User: What surface of the target does the binder cover?

Advisor: A largely hydrophobic helix face, with a neighbouring loop and strand, on single-stranded DNA-binding protein from Phytoactinopolyspora.

User: Here is the target: MGVPSERLEHRNEIRLVGRIAAEPKARVLPSGDELVSVRLVVERPPDATARSRRASVDTMTCVGWTPMARYWLQMVEKDDVVEVTGSLRRRFWRSAEGPRNRYEVEVTRATLLTGEANQDSPGTDADVVPLKGGGGVSGV

And the starting 65-residue minibinder: QSREEARQERNKRLARELYPDFERVVGGRDTPAPREARSLFRRAVESGNFLRALEILLDYLERIQ

How do they meet?

Advisor: The binder's first and third helices cover the target's Met68, Tyr71, Trp72 and Met75, flanked by Glu77 on the loop and Arg109 and Leu112 on the strand. Every structure, and every verdict on a swap, is computed rather than measured. Each round is compared with the incumbent, the best design so far.

User: What does L18Y+E62K do to the binder?

Advisor: It is predicted to diminish binding, and no reliable pose emerges. Leu18 originally rests on the target's Tyr71, while Glu62 forms a salt bridge with its Arg109. Lysine could repel that arginine, or tyrosine could crowd Tyr71; this round cannot separate the two.

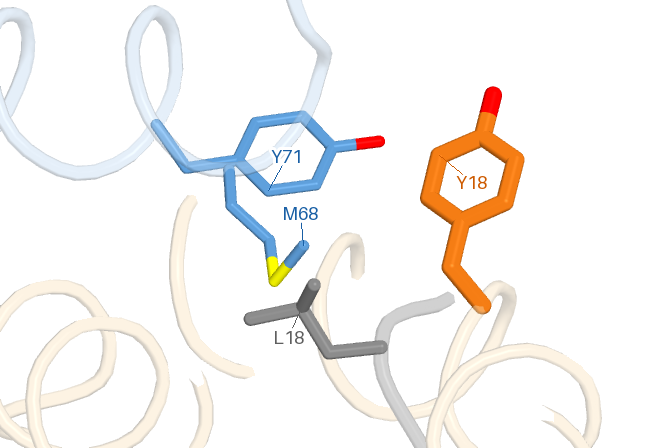
L18Y near the target's Met68 and Tyr71, with the old side chain gray, the new orange and target residues blue. In every panel, a dashed line is a polar contact in that particular model; the discussion ignores those that don't recur across predictions.

User: And R7Q?

Advisor: The modelled interaction gets weaker, with the binder's placement uncertain. Arg7 lies against the target's acidic Glu77, so losing its positive charge may matter.

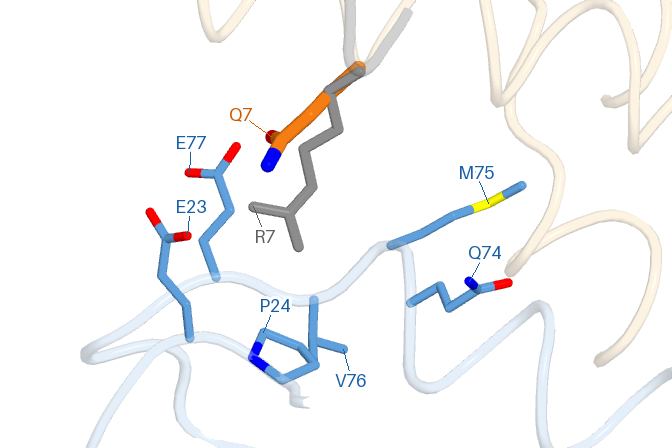
R7Q near the target's Met75, Val76 and Glu77.

User: What about R7S+L51I?

Advisor: This ranks lower, without a dependable pose. Serine is too short to replace arginine's reach toward Glu77, and isoleucine reshapes a side chain touching the target's Trp72, Met75 and Leu112. Either could contribute.

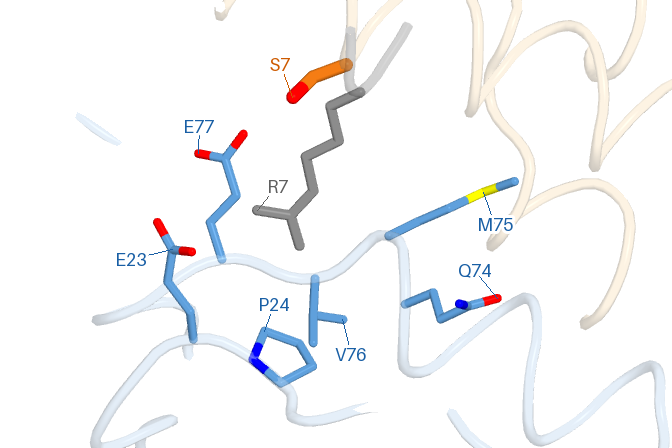
R7S near the target's Met75, Val76 and Glu77.

User: How does R7W fare?

Advisor: Predicted binding diminishes, and the pose is unresolved. Bulk apparently cannot replace Arg7 beside Glu77: all the replacements lack its charge. The starting design remains the incumbent.

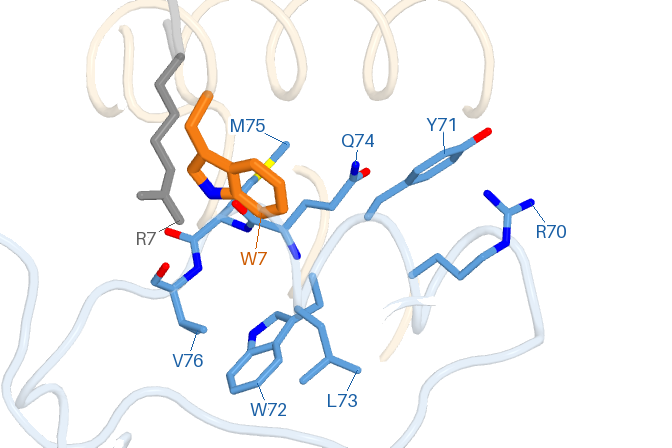
R7W near the target's Tyr71, Gln74 and Met75.

User: What happens with E4A?

Advisor: It is predicted to boost binding and becomes the incumbent. Neither Glu4 nor Ala4 touches the target consistently, but the binder shifts: its Arg7 and Arg10 hydrogen-bond to the backbone of target Met75, and its Leu14 meets Gln74. The benefit looks indirect, perhaps from stabilizing the helix or removing negative charge.

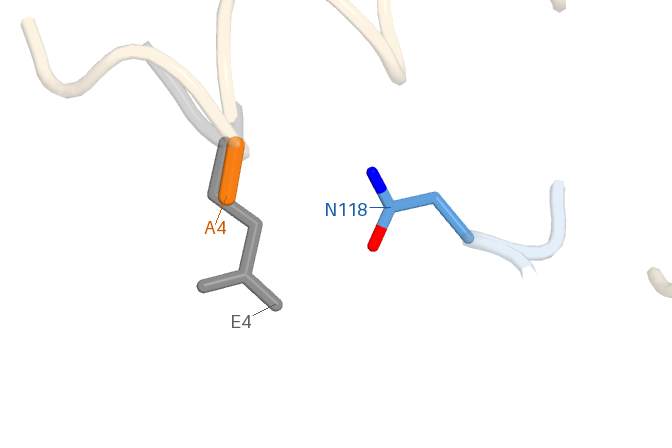
E4A near the target's Asn118.

User: And E17Q+G27R?

Advisor: The modelled interaction gets much stronger, so both are carried forward. Gln17 keeps glutamate's contact with target Tyr71 and adds a backbone hydrogen bond to it. Position 27 makes no lasting contact before or after. In the shifted pose, binder Leu14 and Leu58 also reach Tyr71 and Arg10 meets Glu77, though Arg10's backbone bond, Asn11's contact with Met75 and Leu18's with Met68 go. Gathering around Tyr71 may help, but neither swap earns sole credit.

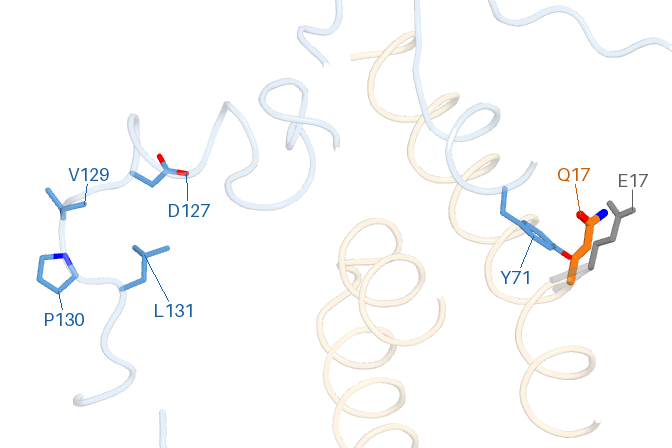
E17Q near the target's Tyr71, Val129 and Pro130.

User: What does N49F do?

Advisor: It ranks far lower. The binder's loop residue Asn49 has no regular partner, whereas phenylalanine touches target Ser121 as the pose moves. That added contact doesn't explain the drop; possibly the ring disturbs the binder's loop.

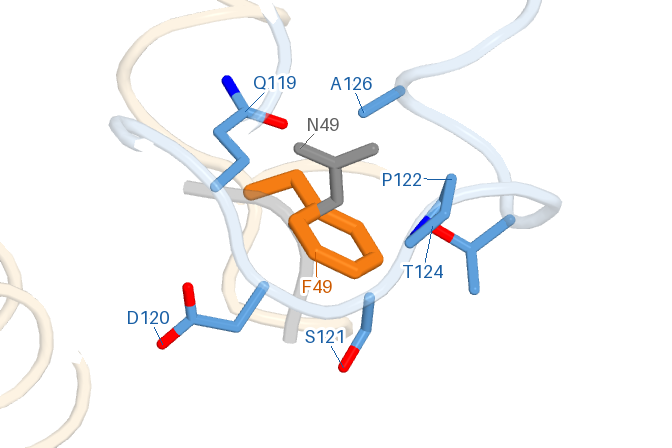
N49F near the target's Asp120, Ser121 and Pro122.

User: What about E55L+D59Q?

Advisor: The pair is predicted to diminish binding, in a different pose. Leu55 spreads across the target's Tyr71, Trp72 and Met75, where glutamate touches only Trp72. Gln59 reaches Trp72, Thr111 and Leu112, bonding to the latter's backbone, but forfeits Asp59's salt bridge with Arg109. The extra packing may not repay that loss.

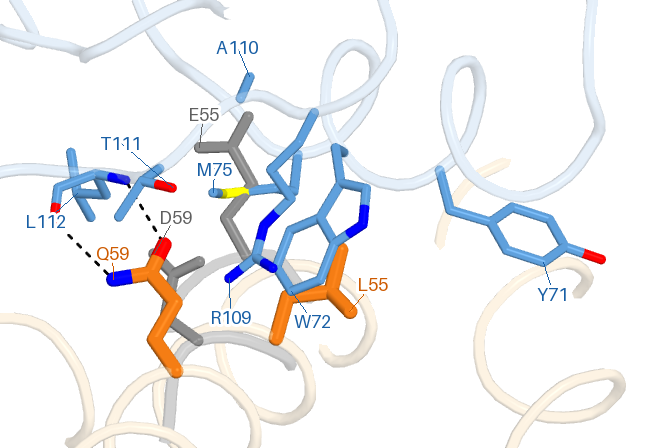
E55L+D59Q near the target's Trp72, Met75, Arg109 and Leu112.

User: And L14F?

Advisor: The modelled interaction gets far weaker. Phenylalanine keeps leucine's target partners, Tyr71, Gln74 and Met75, but the binder shifts, its Gln17 leaving Tyr71 and its Glu55 leaving Trp72. The larger ring seems to push neighbouring contacts apart.

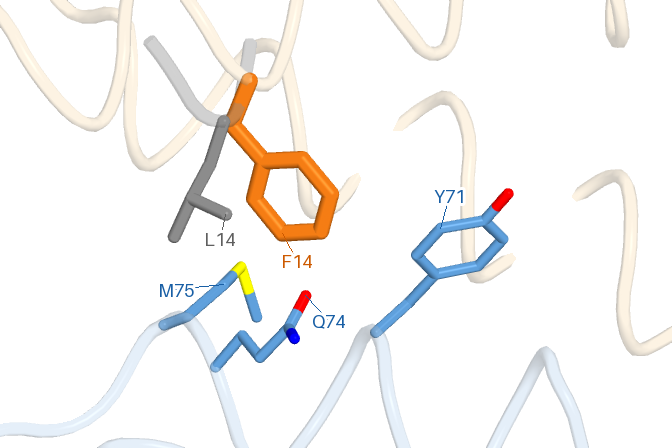
L14F near the target's Tyr71, Gln74 and Met75.

User: How does L51Y+E55Q fare?

Advisor: It ranks higher and takes over as incumbent. Leu51 touches only target Met75 by now; tyrosine keeps that, reaches Leu112, hydrogen-bonds to Leu112's backbone and makes a backbone hydrogen bond with Asp120. Gln55 stays against Trp72, and a shift restores binder Arg10's bond to Met75. A ring with a polar tip plausibly suits this partly hydrophobic edge, though the swaps aren't tested apart.

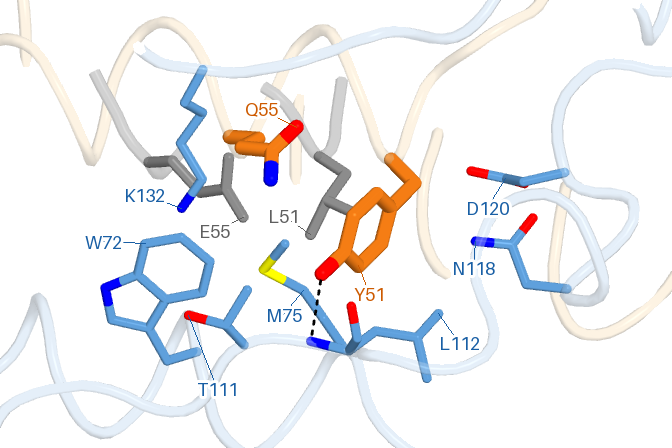
L51Y+E55Q near the target's Trp72, Met75, Leu112 and Asp120.

User: What happens with R10D+N49D?

Advisor: Predicted binding falls sharply, leaving no trustworthy pose. Arg10 bonds to the backbone of target Gln74 and Met75 and pairs with Glu77; aspartate would put a short, like-charged group there. Asn49 only grazes Asp120, making position 10 the likelier cause.

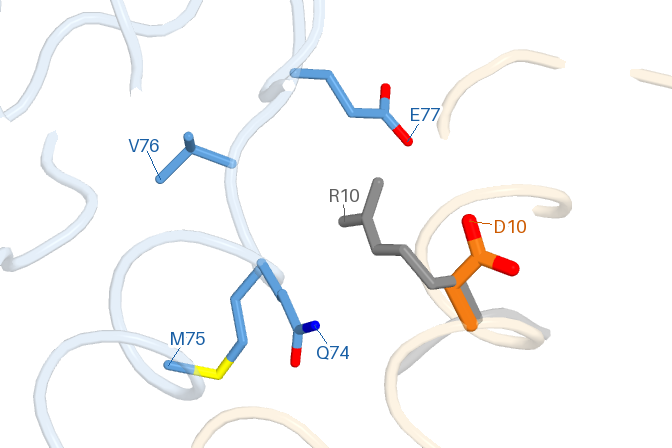
R10D near the target's Gln74, Met75 and Glu77.

User: And L14Y+L18M?

Advisor: These rank much lower. Tyr14 retains target Gln74 but loses Tyr71, while Met18 touches Tyr71 without Leu18's backbone hydrogen bond. As the pose shifts, binder Leu58 leaves Met75. This echoes L14F, suggesting that rings fit poorly at 14, although methionine may share the blame.

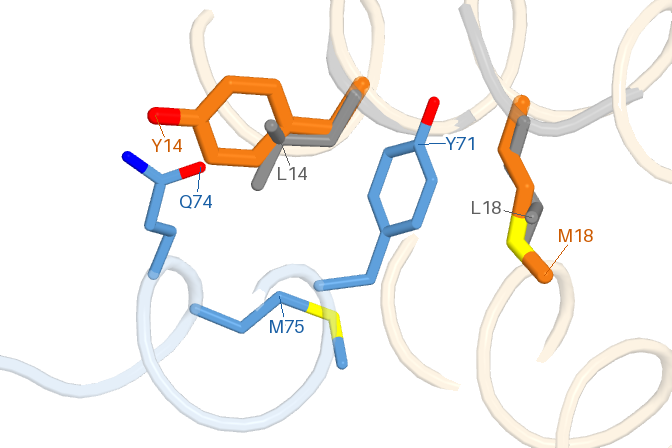
L14Y+L18M near the target's Tyr71, Gln74 and Met75.

User: What about N49I+L61D?

Advisor: The modelled interaction gets much weaker, with no settled placement. Asn49 and Leu61 only brush the target's Asp120 and Met68, respectively, so lost contacts explain little. Aspartate may destabilize the binder's helix or sit badly near Met68, and isoleucine may not suit the loop.

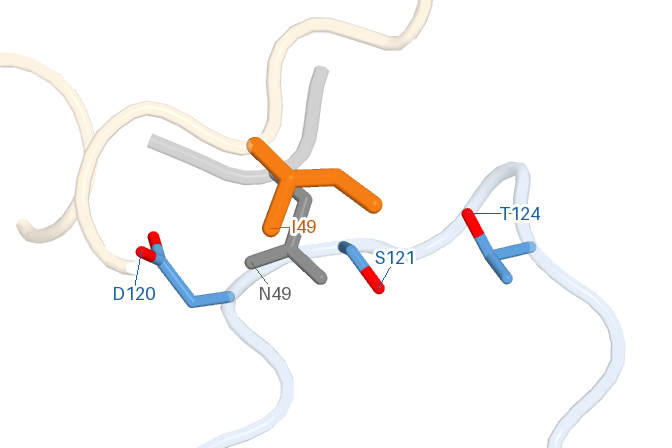
N49I near the target's Asp120, Ser121 and Thr124.

User: What does N49D+R63A do?

Advisor: Predicted binding is essentially unchanged, and the incumbent stays. Position 49 trades a faint contact with target Asp120 for one with Asn118, position 63 has no steady partner either way, and a shift takes binder Leu58 off Met75. Asp49 seems tolerable, which points further to R10D in the earlier pair.

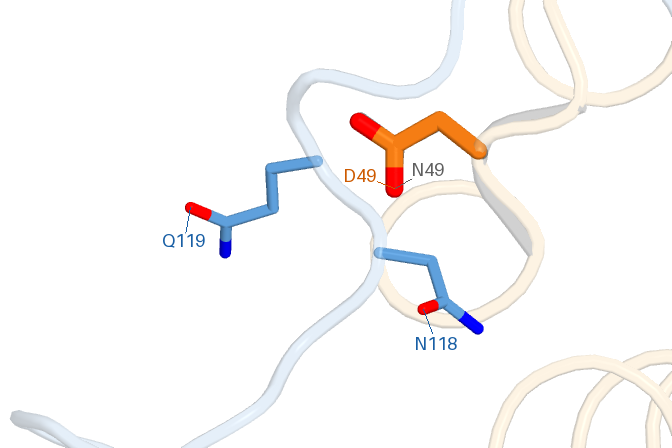
N49D near the target's Asn118 and Gln119.

User: And L58T?

Advisor: It is predicted to diminish binding greatly, and no convincing pose remains. Leu58 nestles among the target's Met68, Tyr71, Trp72 and Met75. Smaller, more polar threonine probably leaves that hydrophobic patch underfilled.

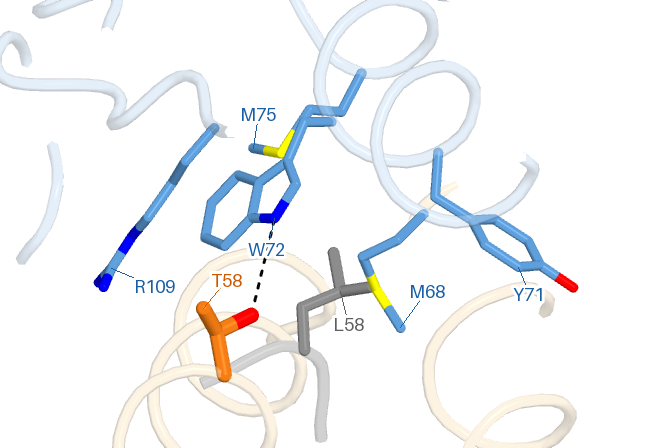
L58T near the target's Met68, Tyr71, Trp72 and Met75.

User: How does N11K fare?

Advisor: It ranks far lower. Asn11 skims target Met75 and Asp120, whereas lysine forms a salt bridge with Glu77. But the binder shifts: its Arg3 loses both its Glu77 bridge and its bond to Lys78's backbone, and its Arg10 stops resting on Glu77. Lysine appears to compete for a partner already in use.

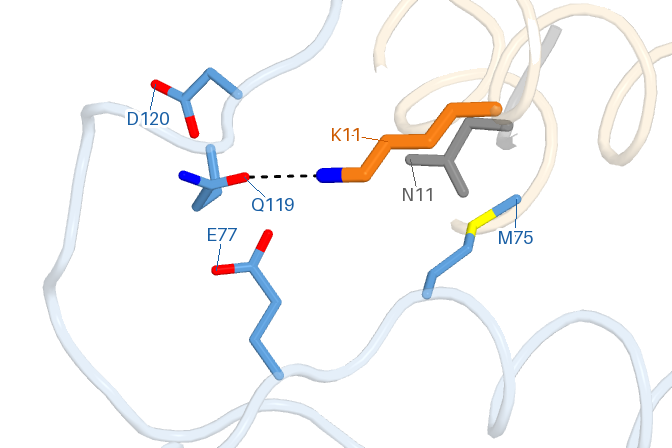
N11K near the target's Met75, Glu77 and Asp120.

User: What about Q1L+E9R?

Advisor: The modelled interaction holds about level, so neither is kept. The pose shifts, but neither position engages the target steadily before or after, which fits the lack of effect.

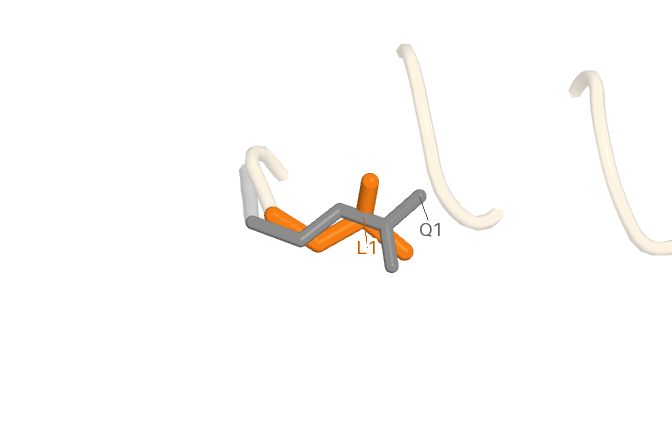
Q1L, with no target residue close enough to draw.

User: Which design comes out best?

Advisor: The one carrying E4A+E17Q+G27R+L51Y+E55Q, which ranks far higher than the start and has a confidently predicted interface.

Its sequence is: QSRAEARQERNKRLARQLYPDFERVVRGRDTPAPREARSLFRRAVESGNFYRALQILLDYLERIQ

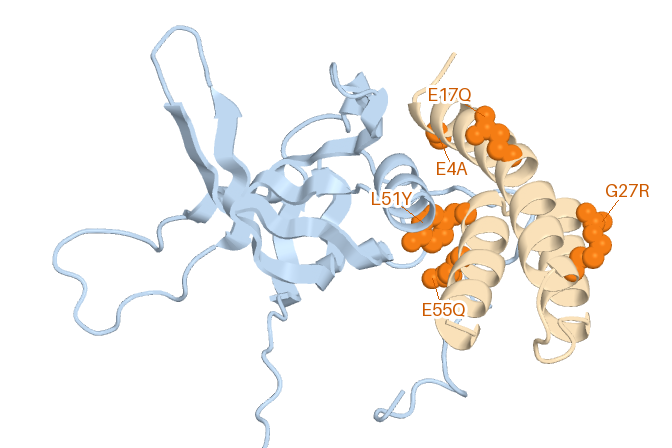
The final complex, with the target pale blue, the binder pale orange and the changed side chains as orange spheres.

User: So what does this target want from a binder?

Advisor: The predictions favor a snug hydrophobic centre with complementary charges on either side. Binder Leu58 fills the target's Met68, Tyr71, Trp72 and Met75 patch, with Leu54 on Met75 and Leu14 and Leu18 against Tyr71. Binder Gln17 and Asp21 add polar contacts with Tyr71. Tyr51 reaching target Leu112 and Gln55 on Trp72 are favored as a pair.

Arginines at binder positions 3, 7 and 10 engage the target's Glu77 region, while Asp59 and Glu62 pair with its Arg109, though those acids are only tested in combined swaps. Away from the interface, alanine is preferred to glutamate at 4.

The predictions argue against rings at 14, a small polar residue at 58, bulky hydrophobics at 49, removing the flanking charges, or crowding Glu77 with a lysine at 11. A new contact can cost more than it adds when it displaces existing ones.